# Designing an antibody Fv against a bacterial OB-fold nucleic acid binding protein (tRNA/helicase-type)

Target sequence: MSTTVTGTIQRSDMGAGAWALTADDGTTYELHNAPKELLQPGKKVKVTGQIREDVMTIAMIGPVLEVRSFEPVSD

Starting Fv, with each chain numbered sequentially: VH: EVQLQQSGPELEKPGASVKISCKASGYTSTNSNDNWVKQSNGKSLEWIGNIDPESGGTSYNQKFKGRATLTVDKSSSTAYMQLKSLTSEDSAVYYCARRELDDTFNNYWGQGTTLTVSS VL: DIQMTQSPASLSASVGETVTITCRASKNILKLLAWYQQKQGKSPQLLVYNANKLAEGVPSRFSGSGSGTQFSLKINSLQPEDFGSYYCQHFFNQPLTFGGGTKLEIK

Folding the sequences together gives this model.
């Protein structure tokens, strides 16, 4: 499922250190394939990628979002 | 294959604390997550929280945050759930359950620990 | 919190019959749902994960289906060992809530 999600980057201690995106609607996604520039706690971003509808991970944070691109959010 | 052995039944007074253990034995994956679940009246299941047995990272159901504490002792392969400020509503069976990701999705449950809280 | 509404709460059936148990989520949870079986006096055991995938060792007479907000567990040709309680649980976001359970009894 391809989509664009706007939200805030967070770090989780689960697994080997998972990264998450908490969307404006409160949904939390586990980020996969995120470029290093994206991995800054508290960064507000608009991420474009693919939601994996049937993938569970050990971190149990939320649905997996496979990152394709991102852009920062002004303000 | 993993086996989870929980500590035995507990009888406590209101206001006390209890610490339930869950020892893992057998082969286990480093990609795992230990969940704690409360079963009330032999029926209702509630997720308490989980802990990564490698990193010690935790998440809690808000209903239990502040009263439940999850920890691990990696050297003994034992997870713990402490519940404090007990009331009679905490009387239940408590389970630990380990989820592992390998070639297949695996989910192992302990035998349960009965907690009775009475005056 | 995502509410999981499970129905029916109880069900009577005979050996050899086919039954279906349903679970509804209060929001779209994709396919991030599991089914568990709990026999009397025992701990729960995983039957289905990711809505429709059978756990290791689970007989093929069990099947899961659904996505989004509506999910079903079907048991074909009931066997004596299938009687007990069944629960769904979602894995979309925390807390990882369970359905209220379905008790499957012998008729």
């Amino acid at each position: 499922m391809s989509t664009t999600v706007t939200g805030t980057i967070q770090r989780s201690d689960m697994g080997a250190g998972a990264w998450a995106l908490t969307a404006d609607d409160g949904t939390t996604y586990e980020l996969h394939n995120a470029p290093k520039e994206l991995l800054q706690p508290g960064k507000k971003v608009k991420v474009t990628g693919q939601i994996r509808e049937d993938v569970m991970t050990i971190a149990m944070i939320g649905p997996v979002l496979e990152v394709r691109s991102f852009e920062p959010v002004s303000d | 294959e993993v086996q989870l052995q929980q500590s035995g039944p507990e009888l406590e007074k209101p206001g006390a604390s209890v610490k339930i253990s869950c020892k893992a034995s057998g082969y286990t994956s480093t990609n795992s997550n230990d969940n704690w679940v409360k079963q009330s009246n032999g029926k209702s299941l509630e997720w308490i929280g989980n802990i990564d047995p490698e990193s010690g990272g935790t998440s809690y159901n808000q209903k239990f945050k502040g009263r439940a504490t999850l920890t691990v002792d990696k050297s003994s392969s034992t997870a713990y759930m402490q519940l404090k400020s007990l009331t009679s509503e905490d009387s239940a069976v408590y389970y630990c359950a380990r989820r592992e990701l390998d070639d297949t999705f695996n989910n192992y449950w302990g035998q349960g620990t009965t907690l009775t809280v009475s005056s | 919190d995502i509410q999981m509404t499970q129905s029916p709460a109880s069900l009577s059936a005979s050996v050899g019959e086919t039954v279906t148990i349903t679970c509804r989520a209060s929001k779209n949870i994709l396919k991030l749902l599991a089914w568990y079986q709990q026999k009397q006096g025992k701990s729960p055991q995983l039957l289905v994960y990711n809505a429709n995938k059978l756990a290791e060792g689970v007989p093929s007479r069990f099947s899961g289906s659904g996505s989004g907000t509506q999910f079903s567990l079907k048991i074909n040709s009931l066997q004596p060992e299938d009687f007990g309680s069944y629960y769904c649980q979602h894995f979309f976001n925390q807390p990882l809530t369970f359905g209220g359970g379905t008790k499957l009894e012998i008729k």

Every structure and outcome described here was computed rather than measured.

## VH G57→K

VH G57→K, in CDR-H2, was predicted to diminish binding sharply. The glycine had only grazed target D13 and M14, yet with lysine the candidate had no reliable pose. The loop may have needed glycine's flexibility or lacked room for a long side chain. The starting design remained the parent.

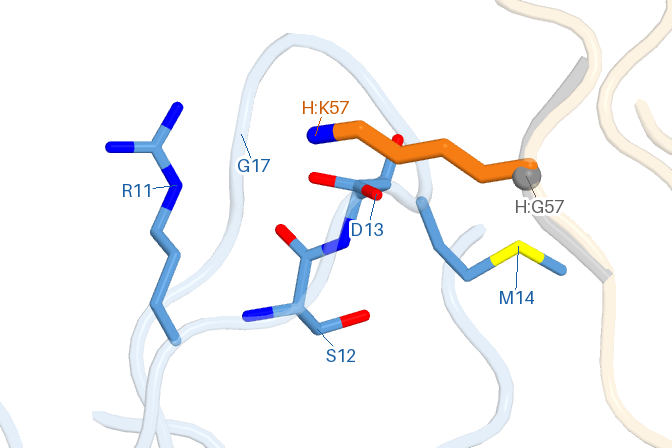
VH G57→K laid onto the parent's pose near target D13 and M14, with the old side chain gray, the new one orange and target residues blue. In every panel, a dashed line is a polar contact in that particular model; the discussion ignores those that don't recur across predictions.

## VL L96→K

With VL L96→K, in CDR-L3, the modelled interface deteriorated badly. Leucine had packed against target M60, whereas the lysine candidate could not be placed with confidence. A charge was probably a poor substitute for a nonpolar partner to methionine, and the change was dropped.

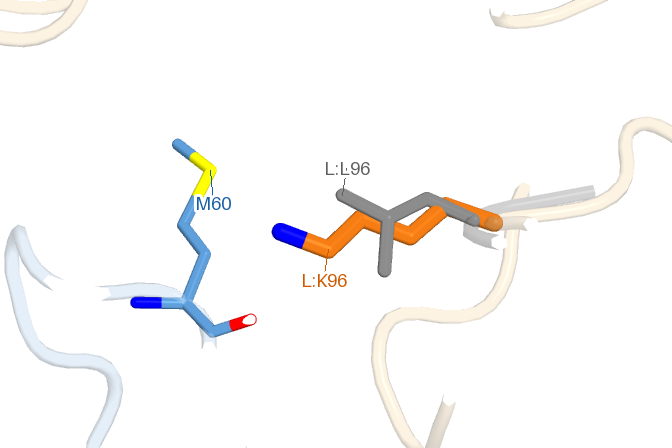
VL L96→K laid onto the parent's pose beside target M60.

## VL K31→Y

VL K31→Y, in CDR-L1, was computed to be strongly unfavorable and was discarded. K31 had made a backbone-to-backbone hydrogen bond with target E53 and rested against D54. Tyrosine could in principle keep that bond, but no dependable pose emerged. A flexible, positive side chain may have suited this acidic stretch better than a bulky ring.

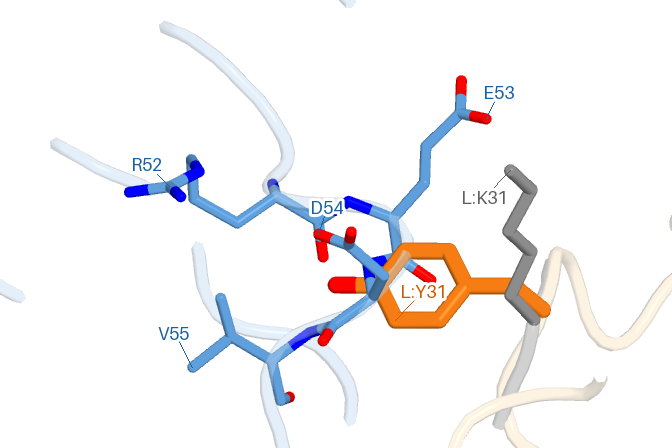
VL K31→Y laid onto the parent's pose near target E53 and D54.

## VH N50→I and VL L32→A

Combining VH N50→I in CDR-H2 with VL L32→A in CDR-L1 greatly diminished predicted binding. VH N50 had brushed target M14 and M60, while VL L32 had packed on target D54 and P63. The candidate's pose was uncertain. Shortening the leucine plausibly removed useful packing, but the two effects could not be separated, and neither change was kept.

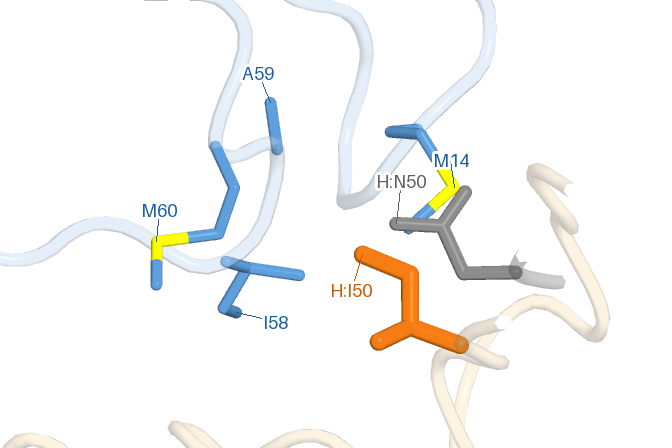
VH N50→I with target M14, I58, A59 and M60.

## VL L33→F and VL L96→V

The modelled interface deteriorated with VL L33→F in CDR-L1 and VL L96→V in CDR-L3. Position 33 lost its faint contact with target M56, although valine at 96 still packed on target M60. The pose shifted, bringing some new contacts but costing VH N33 its hydrogen bond to target I58 and VH D52 its hold on target M14 and G15. Either change could have caused the movement, and the parent stayed.

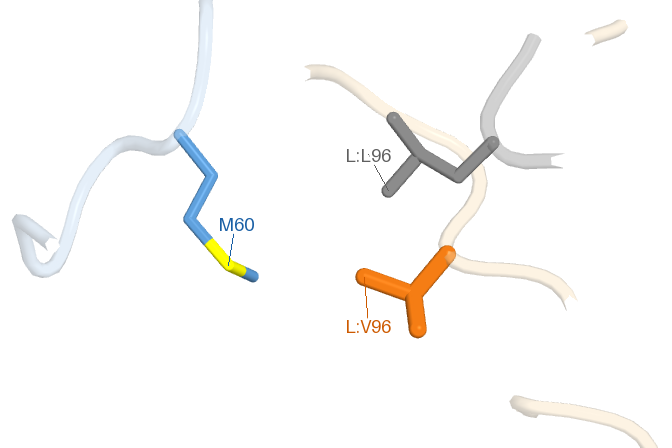
VL L96→V beside target M60.

## VH I51→Y

VH I51→Y, in CDR-H2, was computed to be unfavorable and was set aside. Both side chains lay at the margin of target M14, so the ring added no real packing. Elsewhere, VH R99 traded target M60 for M56, and VH S55 lost its hydrogen bond to the target D13 backbone. The extra bulk may have acted indirectly, by disturbing neighboring loops.

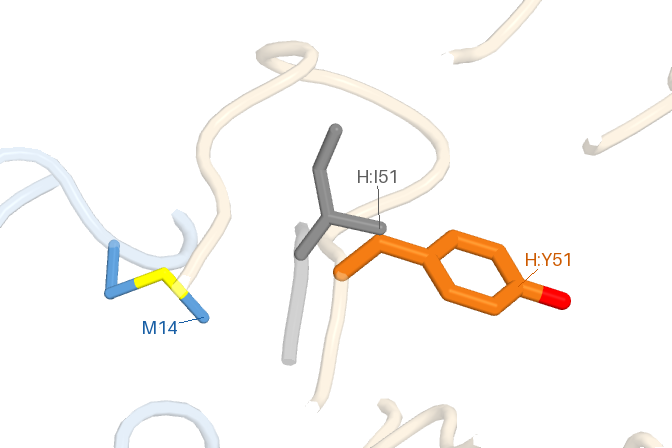
VH I51→Y near target M14.

## VL F92→L and VL N93→Q

Two adjacent CDR-L3 changes, VL F92→L and VL N93→Q, were predicted to diminish binding severely. F92 had lain against target T27 and P63, and N93 had hydrogen-bonded to the backbones of target T28 and I61. The candidate found no trustworthy pose and was dropped. Losing the flat ring, lengthening the amide side chain, or both could have spoiled the fit.

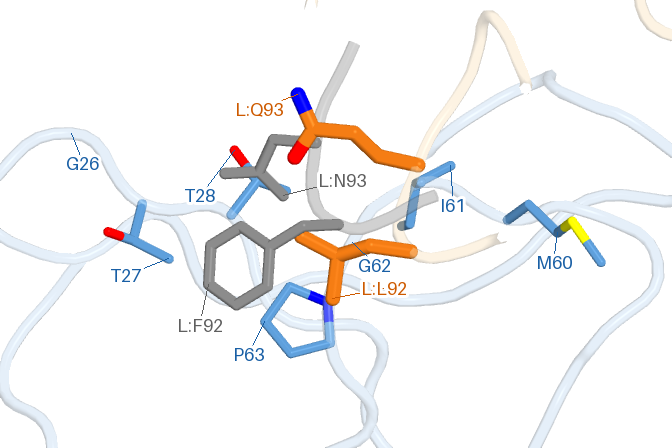
VL F92→L and VL N93→Q near target T27, T28, I61 and P63.

## VH R99→I

VH R99→I, in CDR-H3, was predicted to boost binding. Arginine and isoleucine both packed on target M60, but isoleucine did so without bringing a charge to the methionine, which probably explained the advantage. VL K27 also gained a hydrogen bond to target T27. This candidate became the parent.

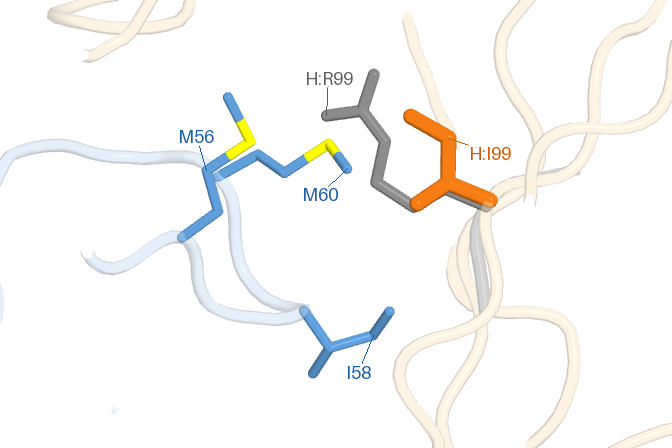
VH R99→I with target M56, I58 and M60.

## VH I51→Y and VL N93→Q

On the new parent, VH I51→Y together with VL N93→Q made the modelled interface deteriorate steeply. VH position 51 lost even its glancing contact with target M14. VL N93 had packed on target T28 and bonded to the T28 and I61 backbones, whereas glutamine merely skimmed I61. Its extra methylene probably misplaced the amide, but the tyrosine had already been unfavorable alone, so the loss could not be assigned to glutamine only. Neither was retained.

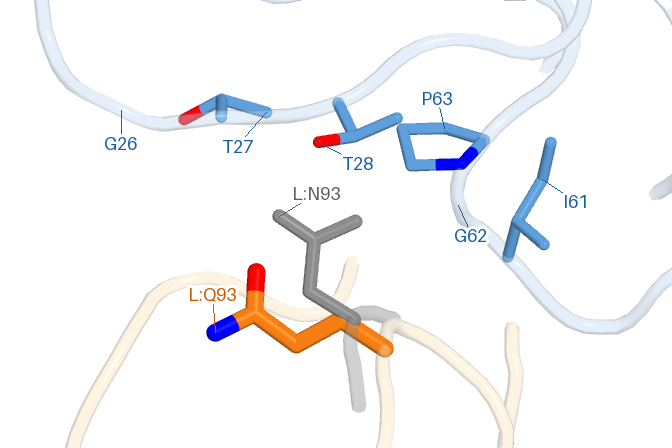
VL N93→Q near target T27, T28 and I61.

## VH D52→S

The modelled interface improved with VH D52→S, in CDR-H2. In this parent, aspartate packed on target M14 but no longer made the starting design's hydrogen bond to the target G15 backbone. Serine kept the packing and restored the bond. A small, neutral hydroxyl seemed to fit this loop better than a carboxylate, and the change was carried forward.

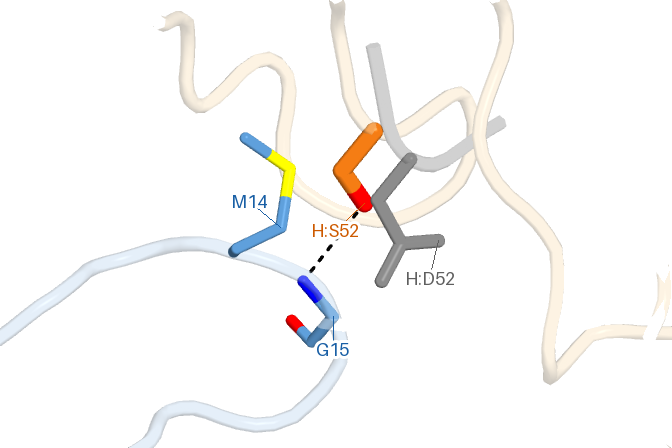
VH D52→S beside target M14 and G15.

## VH S32→H and VH S55→R

VH S32→H in CDR-H1 and VH S55→R in CDR-H2 were computed to be favorable together. Position 32 stayed on the fringe of target I58. S55 had hydrogen-bonded to the backbones of target D13 and G15; arginine instead formed a salt bridge with D13 and packed on D13 and A16, despite the like charge of nearby target R11.

VH N31 and N33 gained hydrogen bonds to the backbones of target A16 and A59, respectively, and VH N35 packed on target M60. Meanwhile, VH N31 and L101 drew away from target I58. The salt bridge was a plausible source of the gain, but neither change was tested alone. Both entered the parent.

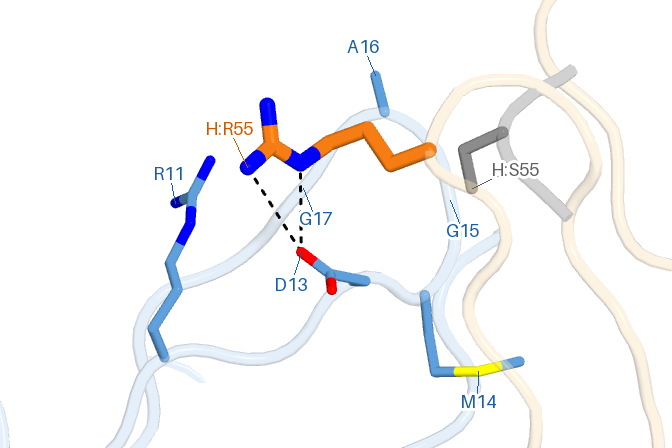
VH S55→R with target R11, D13, G15 and A16.

## VH T58→L

Predicted binding diminished greatly with VH T58→L, in CDR-H2. Leucine packed on target M14, which threonine had scarcely reached. However, VH S52 lost its own M14 contact, and the bonds from VH N31 and N33 to target A16 and A59 disappeared. Although VH R55 found new contacts, the leucine appeared to displace a better arrangement, and it was not adopted.

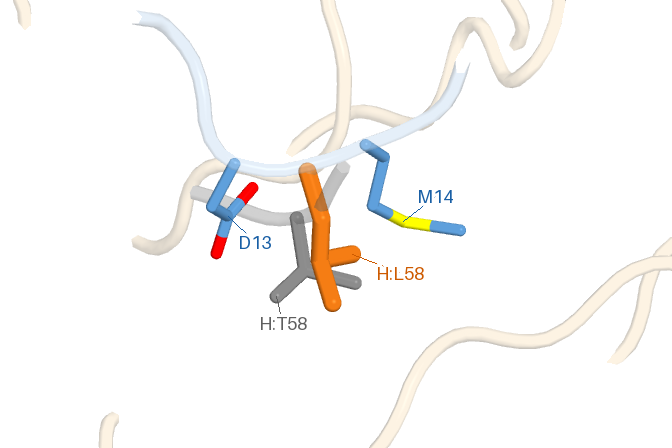
VH T58→L near target D13 and M14.

## VH L101→I

VH L101→I, in CDR-H3, was computed to be roughly neutral. Leucine had only brushed target I58, while isoleucine packed along target M56, T57 and I58. That gain may have been offset by the loss of the hydrogen bonds to target A16 and A59 and of VH N35 packing on target M60. The parent kept leucine.

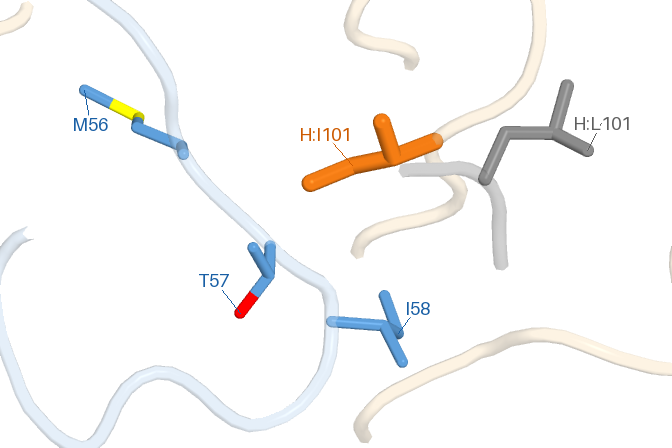
VH L101→I with target M56, T57 and I58.

## VH F105→M and VL F91→R

VH F105→M in CDR-H3, paired with VL F91→R in CDR-L3, was predicted to diminish binding. Both phenylalanines had packed on target M56, and VL F91 also on M60. The new methionine made only light contact with target M56 and T57, and the arginine retained just M60. VH L101 moved onto target M56, but VH N33 lost contacts with target A59 and M60. Aromatic rings likely enclosed M56 better, although their separate contributions were unresolved. Both phenylalanines stayed.

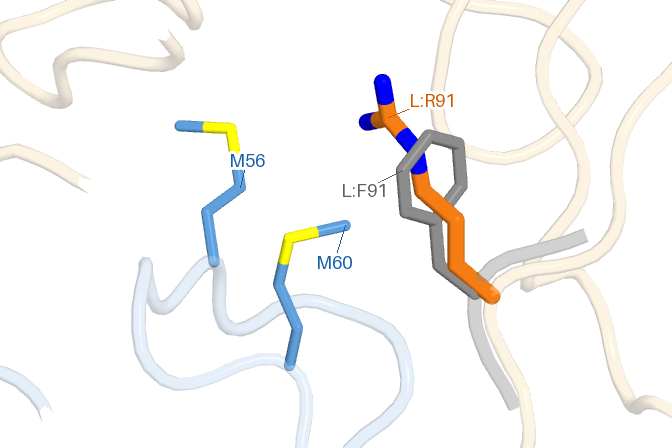
VL F91→R beside target M56 and M60.

## VH N31→G

The modelled interface was essentially no better or worse with VH N31→G, in CDR-H1. Asparagine had packed on target A16 and bonded to its backbone; glycine gave up both contacts and only grazed target I58. New packing by VH L101 on target T57 and I58 may have compensated. The parent was left unchanged.

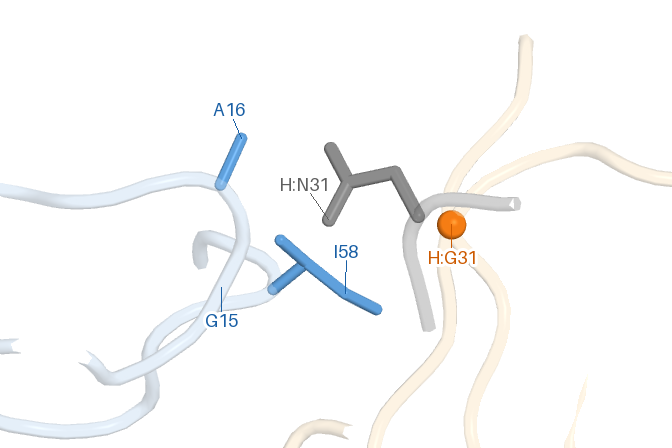
VH N31→G near target G15, A16 and I58.

## VH L101→Y

VH L101→Y, in CDR-H3, left predicted binding about level. Like leucine, tyrosine made only marginal contact with target I58, suggesting that the ring had little to engage. It was not carried forward.

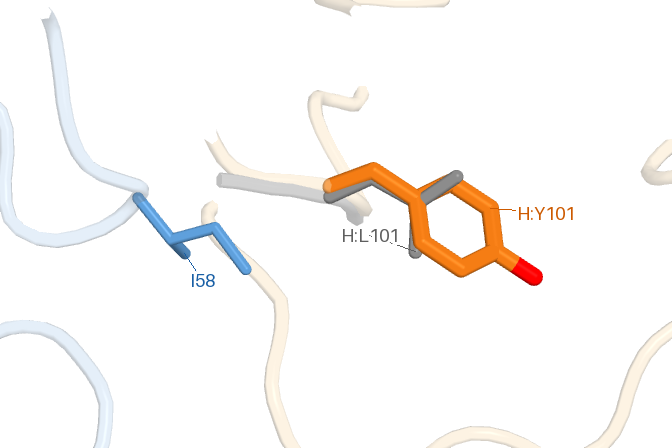
VH L101→Y near target I58.

## The best design

The best design carried VH S32→H, D52→S, S55→R and R99→I, with VL unchanged. Its interface was modelled with confidence, and its predicted binding was far better than that of the starting design.

Final sequences: VH: EVQLQQSGPELEKPGASVKISCKASGYTSTNHNDNWVKQSNGKSLEWIGNISPERGGTSYNQKFKGRATLTVDKSSSTAYMQLKSLTSEDSAVYYCARIELDDTFNNYWGQGTTLTVSS VL: DIQMTQSPASLSASVGETVTITCRASKNILKLLAWYQQKQGKSPQLLVYNANKLAEGVPSRFSGSGSGTQFSLKINSLQPEDFGSYYCQHFFNQPLTFGGGTKLEIK

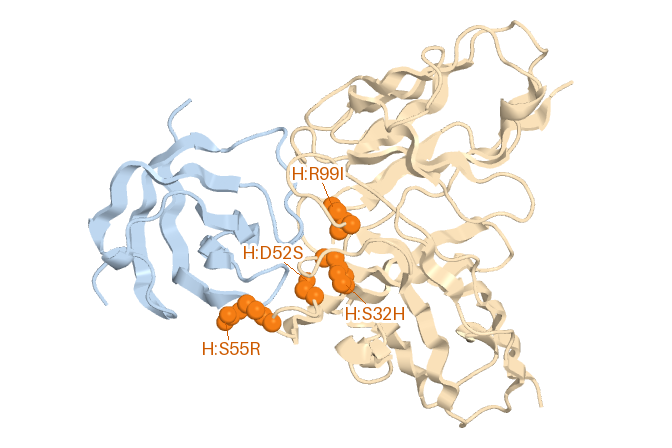
The final complex, with the target pale blue, the binder pale orange and side chains differing from the start shown as orange spheres.

## What the predictions favored against this target

The predictions favored nonpolar side chains around two target methionines: VH I99, VL F91 and VL L96 against M60, and VH F105 and VL F91 against M56. Target P63 was covered by VL L30, L32 and F92.

Short polar side chains suited the target's exposed backbone, with VH N33 bonding to I58 and A59, VH S52 to G15, and VL N93 to T28 and I61. Positive side chains sat well beside acidic target residues: VL K31 by E53 and D54, and VH R55, introduced together with H32, at D13.

The predictions argued against lysine at VL 96, tyrosine at VL 31, and larger side chains at VH 51, 57 and 58. Both candidates with glutamine at VL 93 also fared poorly, though each carried a second change. VH 31 and 101 tolerated the substitutions tried, without benefit. Added packing alone did not improve predicted binding when established contacts were lost in exchange.